# Substitutions in a minibinder for an HxlR-type protein

The target is an HTH hxlR-type domain-containing protein from Xanthomonadales.

Target sequence: MKRVSYADMPCPVAQALERVGEWWSLLILRECFQGTRRFADFERRLGIAKNILSSRLKRLVEVGILERRPAKDDPRQIEYRLTECGKDLAPVLIALAQWGDRWIYGGKSPVRFVNRHSGVPLAAVGLFDAAGEPLALRDLAMRACDEPPA

Starting binder sequence: SDEEFFEDLAALIDEFVRENFEGPEGWPLVDDDLDDDQVDRNQRAINRLFDRVEARLDRFLADGGSEEAAEELARRARDWILLELLRYGPAKPQ

This is the structural model for those sequences.
Amino acid sequence: MKRVSYADMPCPVAQALERVGEWWSLLILRECFQGTRRFADFERRLGIAKNILSSRLKRLVEVGILERRPAKDDPRQIEYRLTECGKDLAPVLIALAQWGDRWIYGGKSPVRFVNRHSGVPLAAVGLFDAAGEPLALRDLAMRACDEPPA
Amino acid sequence: SDEEFFEDLAALIDEFVRENFEGPEGWPLVDDDLDDDQVDRNQRAINRLFDRVEARLDRFLADGGSEEAAEELARRARDWILLELLRYGPAKPQ
Repeated sequence: MKRVSYADMPCPVAQALERVGEWWSLLILRECFQGTRRFADFERRLGIAKNILSSRLKRLVEVGILERRPAKDDPRQIEYRLTECGKDLAPVLIALAQWGDRWIYGGKSPVRFVNRHSGVPLAAVGLFDAAGEPLALRDLAMRACDEPPA
Repeated sequence: SDEEFFEDLAALIDEFVRENFEGPEGWPLVDDDLDDDQVDRNQRAINRLFDRVEARLDRFLADGGSEEAAEELARRARDWILLELLRYGPAKPQ
């Protein structure tokens, strides 16, 4: 087995931040999860300057989180839609919202996440092993993989 | 006052949402249960609400309100709209 000898390892957090690490990017994604699809609607709902919005949407498309699609009712209108990659960011946004609720709102956020059919609240984000058992932060370790990434 | 203006604006928002959106079930985060027509109806209703709020802010400016105050009122109104919409389901049919 060939040993990895690089002084700097790839960092998945840094790679994620290259794609969604700007303030507006995650808020744009929040709007996508709420059904916002068109440039003018993002601009209006976020109060974001057009040049910033254009740059963020272009980046999110380039990295495969959003895709551009013509609207059915008017093919001259472009819709921005979440890809499967983009939809997988929902747990990240929810974890940020729960952290904000706890530490900024003191547990009294004006919004909460529930099962929309049963009304049962979403559990707080936690750490669990592969068997589903809770882990404390002190029990977690980050280890290098034995083989370098492909 | 700017605070009295915002209270009137919030009341407008609350009334509009109650009249134009289904009861307080909340929106699904992924719109797997919404088709494109329902998404379009939602967006049209939201845009009508924004139109009404912007018309009120234009009047605030015409009545001598400052640009800085209007920008802050607009930010507060956006936040209020987004929060009220979380209380309600999809837009009612036209």

Every structure and effect described here is a computed prediction, not a measurement.

1. Q: True or false: changing the binder's leucine 29 to tyrosine is predicted to improve on the parent sequence, meaning the best design so far. A: False, the two roughly tie, and Leu29 stays. This loop leucine only grazes target Phe33, whereas tyrosine rests against Phe33, Gln34 and Phe113. Meanwhile, binder Gln43 loses contact with target Asp41, which may offset the added packing.

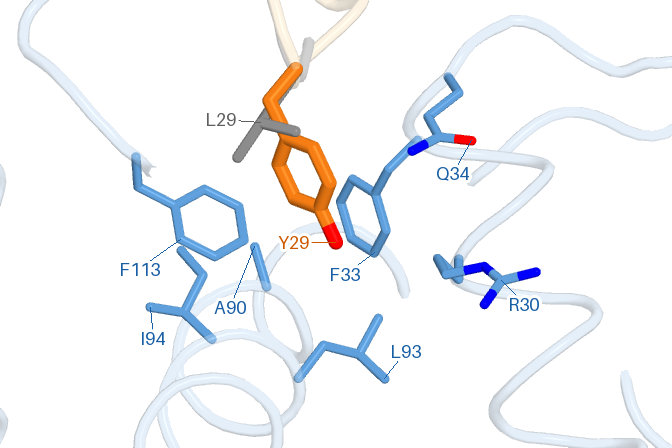
Leucine 29 to tyrosine, with the old side chain gray, the new one orange, and target residues, including Phe33, Gln34 and Phe113, blue. Throughout, dashed lines are the polar contacts of just the one model drawn; some don't hold up in repeat predictions, and the text doesn't count them.

2. Q: Should we expect phenylalanine 50 to tyrosine to boost binding? A: Yes, a boost is predicted, and Tyr50 joins the parent sequence. Either ring, on binder helix 2, lies against target Arg44 and Arg45. Nearby, binder Asn47 gains a hydrogen bond to target Arg45, and binder Gln43 trades contact with target Asp41 for a hydrogen bond to the Gly35 backbone. The more polar ring may help this network settle.

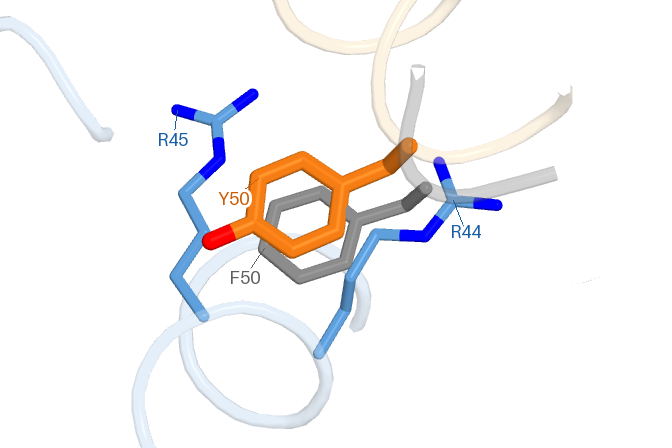
Phenylalanine 50 to tyrosine, beside target Arg44 and Arg45.

3. Q: Is valine 39 to glutamate likely to strengthen binding? A: No, it is predicted to be neutral, so Val39 remains. This helix 2 valine sits against target Gly35 and Arg37, while glutamate only brushes Arg37 despite their opposite charges. Binder Asp36 also loses its salt bridges to target Arg37 and Arg81, a cost perhaps balanced by binder Asp40 no longer crowding the like-charged target Glu79.

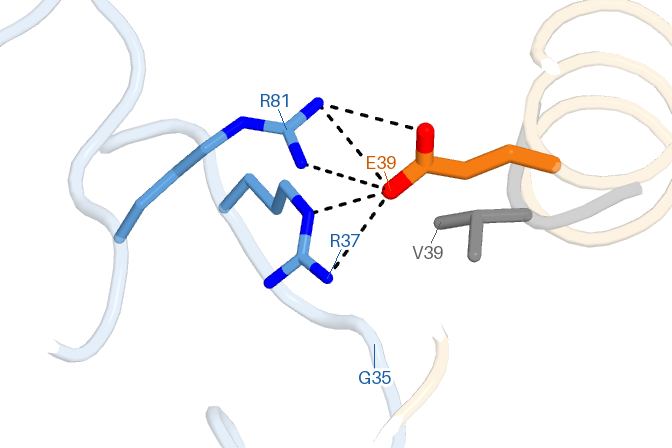
Valine 39 to glutamate, with target Gly35, Arg37 and Arg81.

4. Q: Is predicted binding lower or higher after changing glutamate 25 to lysine? A: Neither; it is essentially the same, and Glu25 is kept. The loop glutamate hardly reaches target Arg116, and lysine finds no lasting partner. Binder Val30 gains a backbone hydrogen bond with target Phe33, while binder Asp31 loses a salt bridge to target Arg37. Charge at this peripheral position seems to matter little.

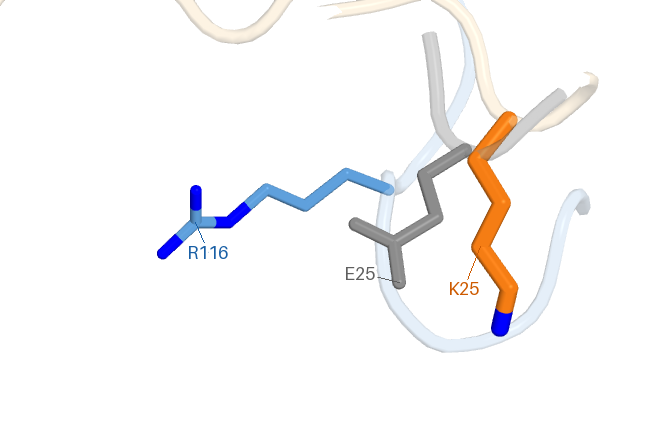
Glutamate 25 to lysine, with target Arg116.

5. Q: Is the asparagine 47 to lysine variant a stronger binder than the parent sequence? A: No, it is predicted to be far weaker and is dropped. From helix 2, Asn47 hydrogen-bonds to target Asp41, Arg44 and Arg45. Lysine replaces those bonds with a positive charge beside Arg44. The disruption appears to spread: binder Gln43 and Ile46 lose contacts with target Arg45, and binder Asp51 loses its salt bridge to Arg44.

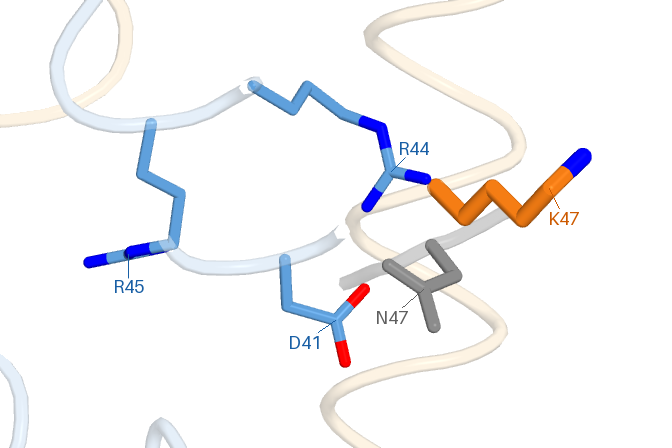
Asparagine 47 to lysine, with target Asp41, Arg44 and Arg45.

6. Q: What is the predicted binding consequence of glutamate 25 to arginine together with arginine 78 to aspartate? A: Decline. It is a large one, and neither substitution is kept. In the parent sequence, loop residue Glu25 skims target Arg116, while Arg78 on helix 3 lies against target Arg45 and Leu46. The variant cannot be placed reliably on the target, so its contacts are unknown, and this pair alone cannot show which substitution is responsible.

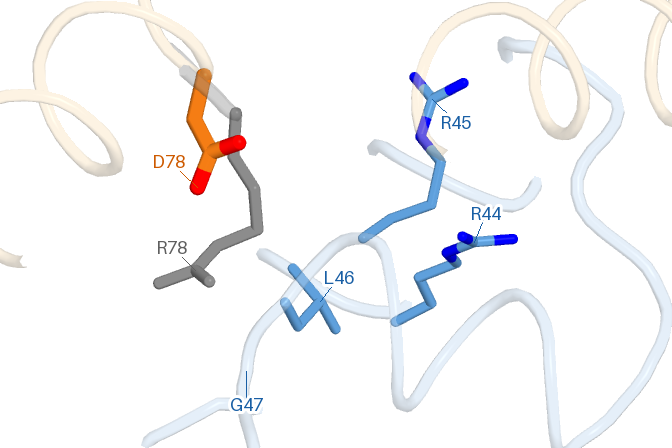
Arginine 78 to aspartate, one of the paired substitutions, with target Arg44, Arg45, Leu46 and Gly47.

7. Q: True or false: arginine 78 to aspartate alone would outperform the parent sequence in predicted binding. A: False, it falls far short, and Arg78 stays. Again no dependable bound arrangement emerges, so this substitution is enough to cause a collapse. A short, acidic side chain probably cannot reproduce arginine's long reach across target Arg45 and Leu46, even though the surface nearby is positive.

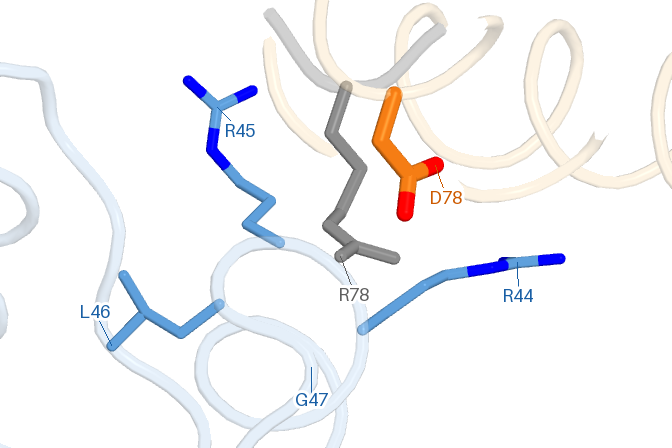
Arginine 78 to aspartate alone, with target Arg44, Arg45, Leu46 and Gly47.

8. Q: Should we expect leucine 82 to tryptophan to boost binding? A: Yes, modelled binding improves, and Trp82 is carried forward. On helix 3, leucine scarcely meets target Arg30 and Gln34. Tryptophan nestles against both and against Val111, and hydrogen-bonds to Gln34. Its broad ring plausibly fills space that leucine leaves open. Elsewhere, binder Val30 gains a backbone hydrogen bond to target Phe33, although binder Asp40 approaches the like-charged target Asp73 and binder Asp31 loses its bridge to target Arg37.

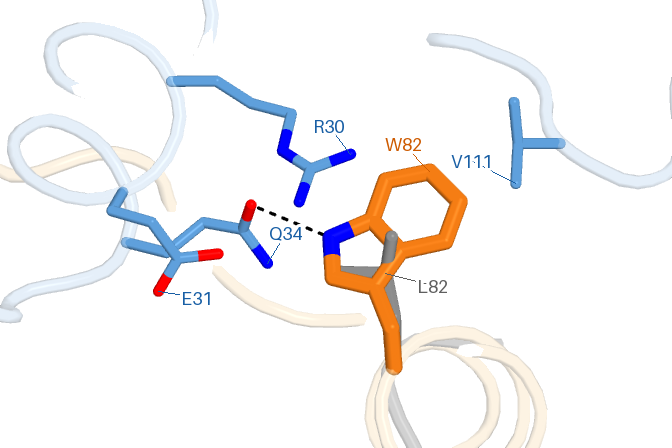
Leucine 82 to tryptophan, with target Arg30, Glu31, Gln34 and Val111.

9. Q: Is asparagine 47 to glutamate likely to strengthen binding? A: No, it is predicted to weaken it, so Asn47 remains. Glutamate makes only glancing contact with target Arg44 and Arg45, giving up asparagine's hydrogen bonds to them and to Asp41. Since longer side chains of either charge do worse here, a compact, neutral amide seems to fit this mixed-charge patch.

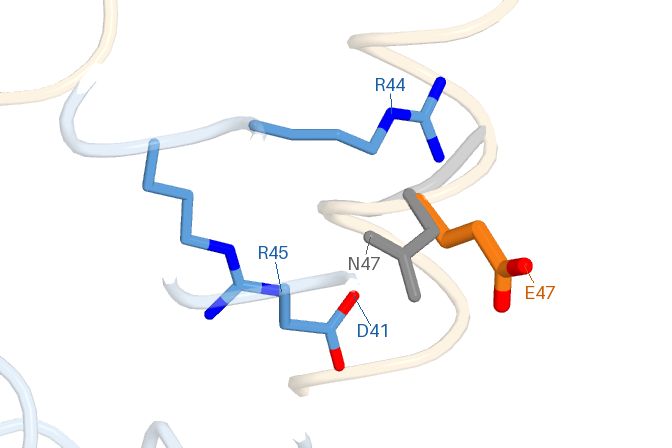
Asparagine 47 to glutamate, with target Asp41, Arg44 and Arg45.

10. Q: Is predicted binding lower or higher after changing glutamine 43 to lysine and arginine 78 to methionine? A: Much lower, and both are discarded. Gln43, on helix 2, hydrogen-bonds to target Arg45 and the Gly35 backbone, while binder Arg78 spans target Arg45, Leu46 and Gly47. The variant has no trustworthy bound position. Lysine might be repelled by the target's arginines, or methionine might be a poor stand-in for arginine, but the effects cannot be separated.

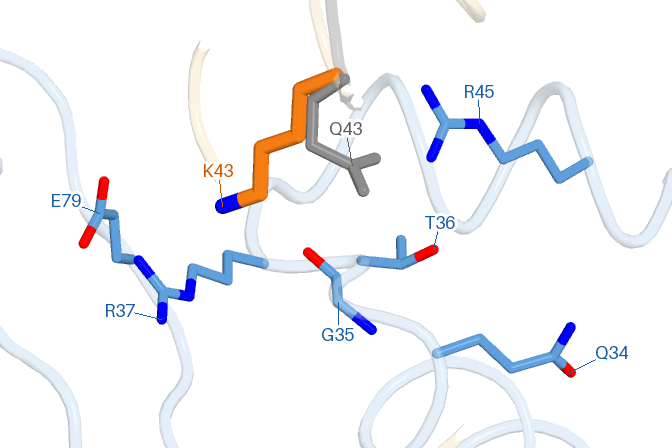
Glutamine 43 to lysine, overlaid on the parent sequence's pose, with target residues including Gly35, Arg37 and Arg45.

11. Q: Is the tryptophan 82 to glutamate variant a stronger binder than the parent sequence? A: No, it is computed to be weaker, and Trp82 stays. Glutamate still hydrogen-bonds to target Gln34, but loses the packing against Arg30, Gln34 and Val111 and brings negative charge near Glu31. The hydrogen bond alone therefore seems insufficient to explain tryptophan's advantage.

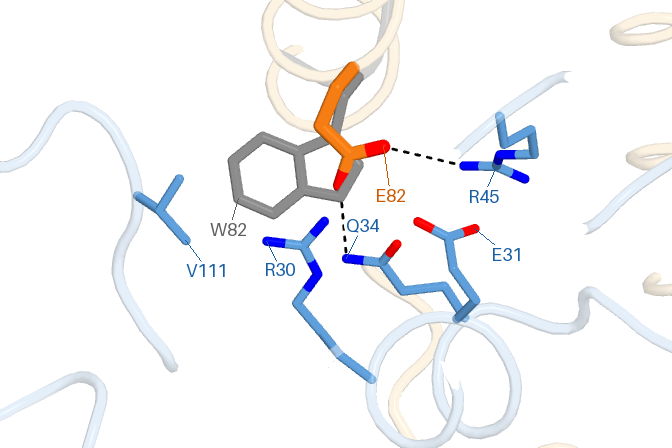
Tryptophan 82 to glutamate, with target residues including Arg30, Glu31, Gln34 and Val111.

12. Q: What is the predicted binding consequence of leucine 83 to isoleucine? A: None. Both side chains reach from helix 3 to rest on target Pro110, which apparently accepts either branching pattern at this size. The parent sequence keeps Leu83.

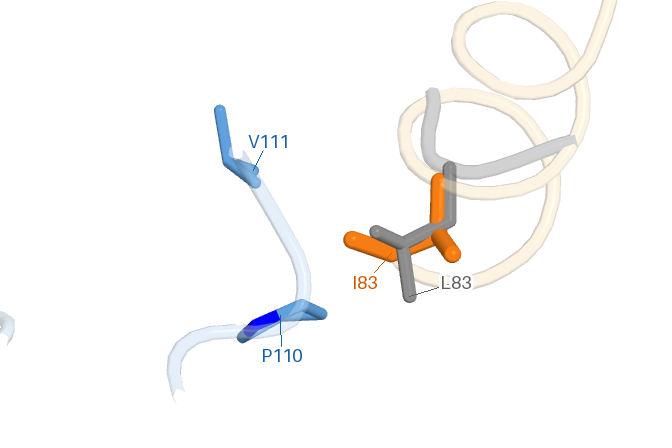
Leucine 83 to isoleucine, with target Pro110 and Val111.

13. Q: True or false: the tryptophan 27 to asparagine variant would outperform the parent sequence. A: False, their predicted binding is about equal, and Trp27 is retained. The loop tryptophan leans on target Gln34 and hydrogen-bonds to its backbone, whereas asparagine makes no persistent contact. The contacts do not explain why this loss is tolerated.

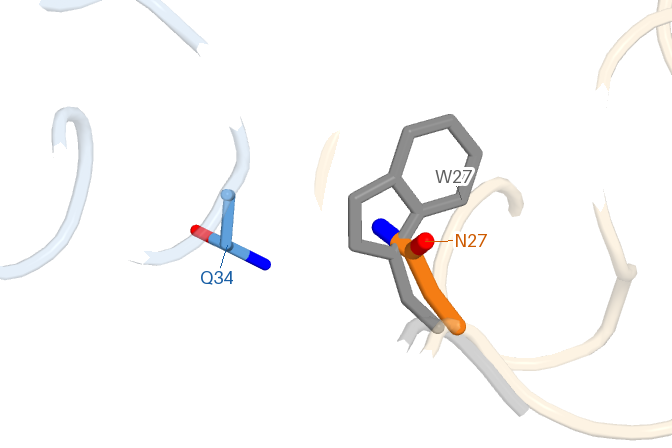
Tryptophan 27 to asparagine, with target Gln34.

14. Q: Should we expect aspartate 40 to lysine plus glutamate 54 to leucine to boost binding? A: No, expect a steep decline; neither helix 2 substitution is adopted. Lys40 replaces an acid near target Asp73 and Glu79 and forms a salt bridge to Asp73. However, Leu54 forfeits glutamate's bridge to target Arg44, and binder Val30 loses its packing against target Phe33. These losses may outweigh the new bridge, though neither substitution is tested alone.

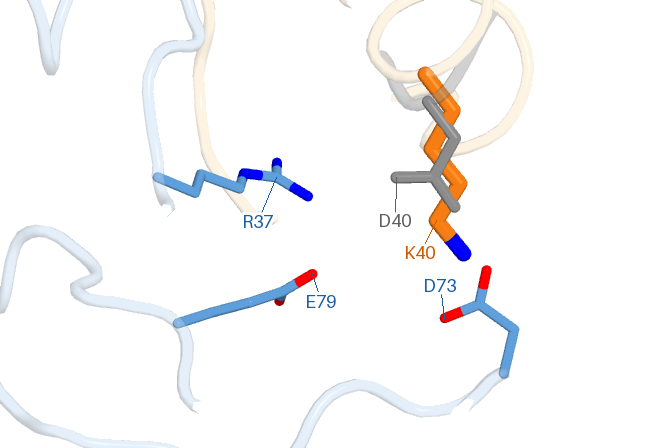
Aspartate 40 to lysine, with target Arg37, Asp73 and Glu79.

15. Q: Is proline 24 to arginine with glutamine 38 to glutamate likely to strengthen binding? A: Yes, a gain is predicted, and both enter the parent sequence. Neither loop position 24 nor helix 2 position 38 holds a stable contact with the target, before or after. The contacts thus leave the gain unexplained, and neither substitution can take individual credit.

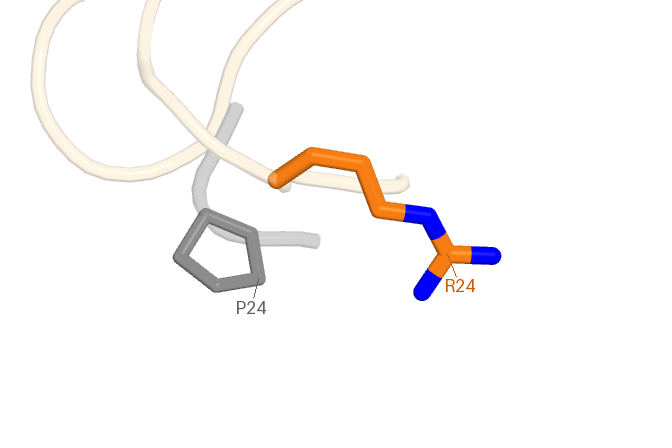
Proline 24 to arginine, with no target residue close enough to be drawn.

16. Q: Is predicted binding lower or higher after changing aspartate 36 to tyrosine and leucine 83 to phenylalanine? A: Far lower, so the pair is set aside. On helix 2, Asp36 forms salt bridges with target Arg37 and Arg81, while tyrosine merely brushes Arg81. Phe83 keeps leucine's contact with target Pro110 and adds Val111. Elsewhere, binder Gln43 and Asn47 lose their hydrogen bonds to target Arg45. Lost polar contacts probably outweigh the extra packing, but either substitution could contribute.

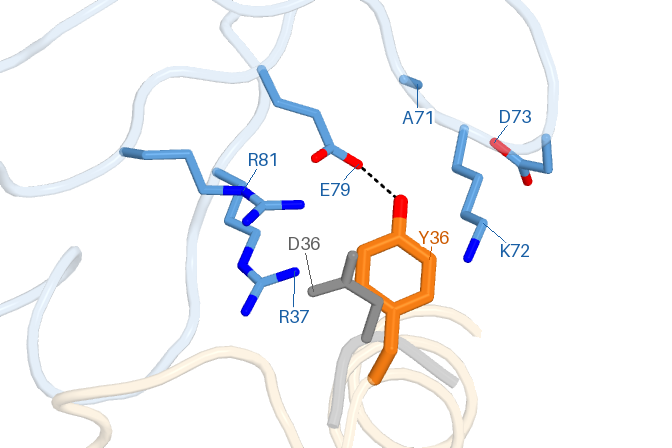
Aspartate 36 to tyrosine, with target residues including Arg37 and Arg81.

17. Q: Is the variant with aspartate 32 to threonine and arginine 78 to valine a stronger binder than the parent sequence? A: No, it is predicted to be much weaker and is not kept. Threonine gives up the loop aspartate's salt bridge to target Lys87. Valine only grazes target Arg44 and Arg45, where arginine covers Arg45, Leu46 and Gly47, and binder Trp82 loses its packing against target Gln34. This fits a need for arginine at position 78, although the lost bridge may matter too.

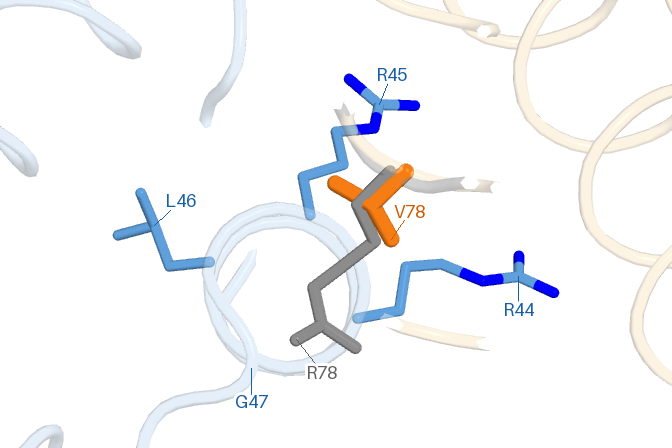
Arginine 78 to valine, with target Arg44, Arg45, Leu46 and Gly47.

The best design overall combines phenylalanine 50 to tyrosine, leucine 82 to tryptophan, proline 24 to arginine and glutamine 38 to glutamate. It is predicted to bind far better than the starting design, with a confidently modelled interface.

Final binder sequence: SDEEFFEDLAALIDEFVRENFEGREGWPLVDDDLDDDEVDRNQRAINRLYDRVEARLDRFLADGGSEEAAEELARRARDWIWLELLRYGPAKPQ

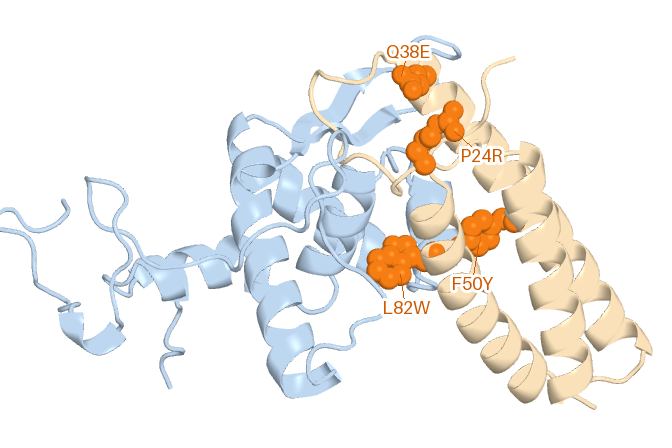
The final complex, with the target pale blue, the binder pale orange, and side chains that differ from the start as orange spheres.

What does this target want from a binder? The predictions favor surrounding target Arg44 and Arg45 with a neutral amide at binder position 47, tyrosine at 50 and arginine at 78, supported by Gln43, Ile46, Asp51 and Glu54. They also favor tryptophan at 82, against target Arg30, Gln34 and Val111, and accept leucine or isoleucine at 83. The salt-bridging acids at binder positions 32, 36 and 54 seem worth keeping, and Arg24 with Glu38 helps, though all of that evidence comes from paired substitutions.

The predictions disfavor lysine or glutamate at binder position 47, glutamate at 82, and every tested variant that replaces Arg78. On this arginine-rich surface, adding an acid is not enough: a side chain appears to need the length and shape to pack or hydrogen-bond where it sits.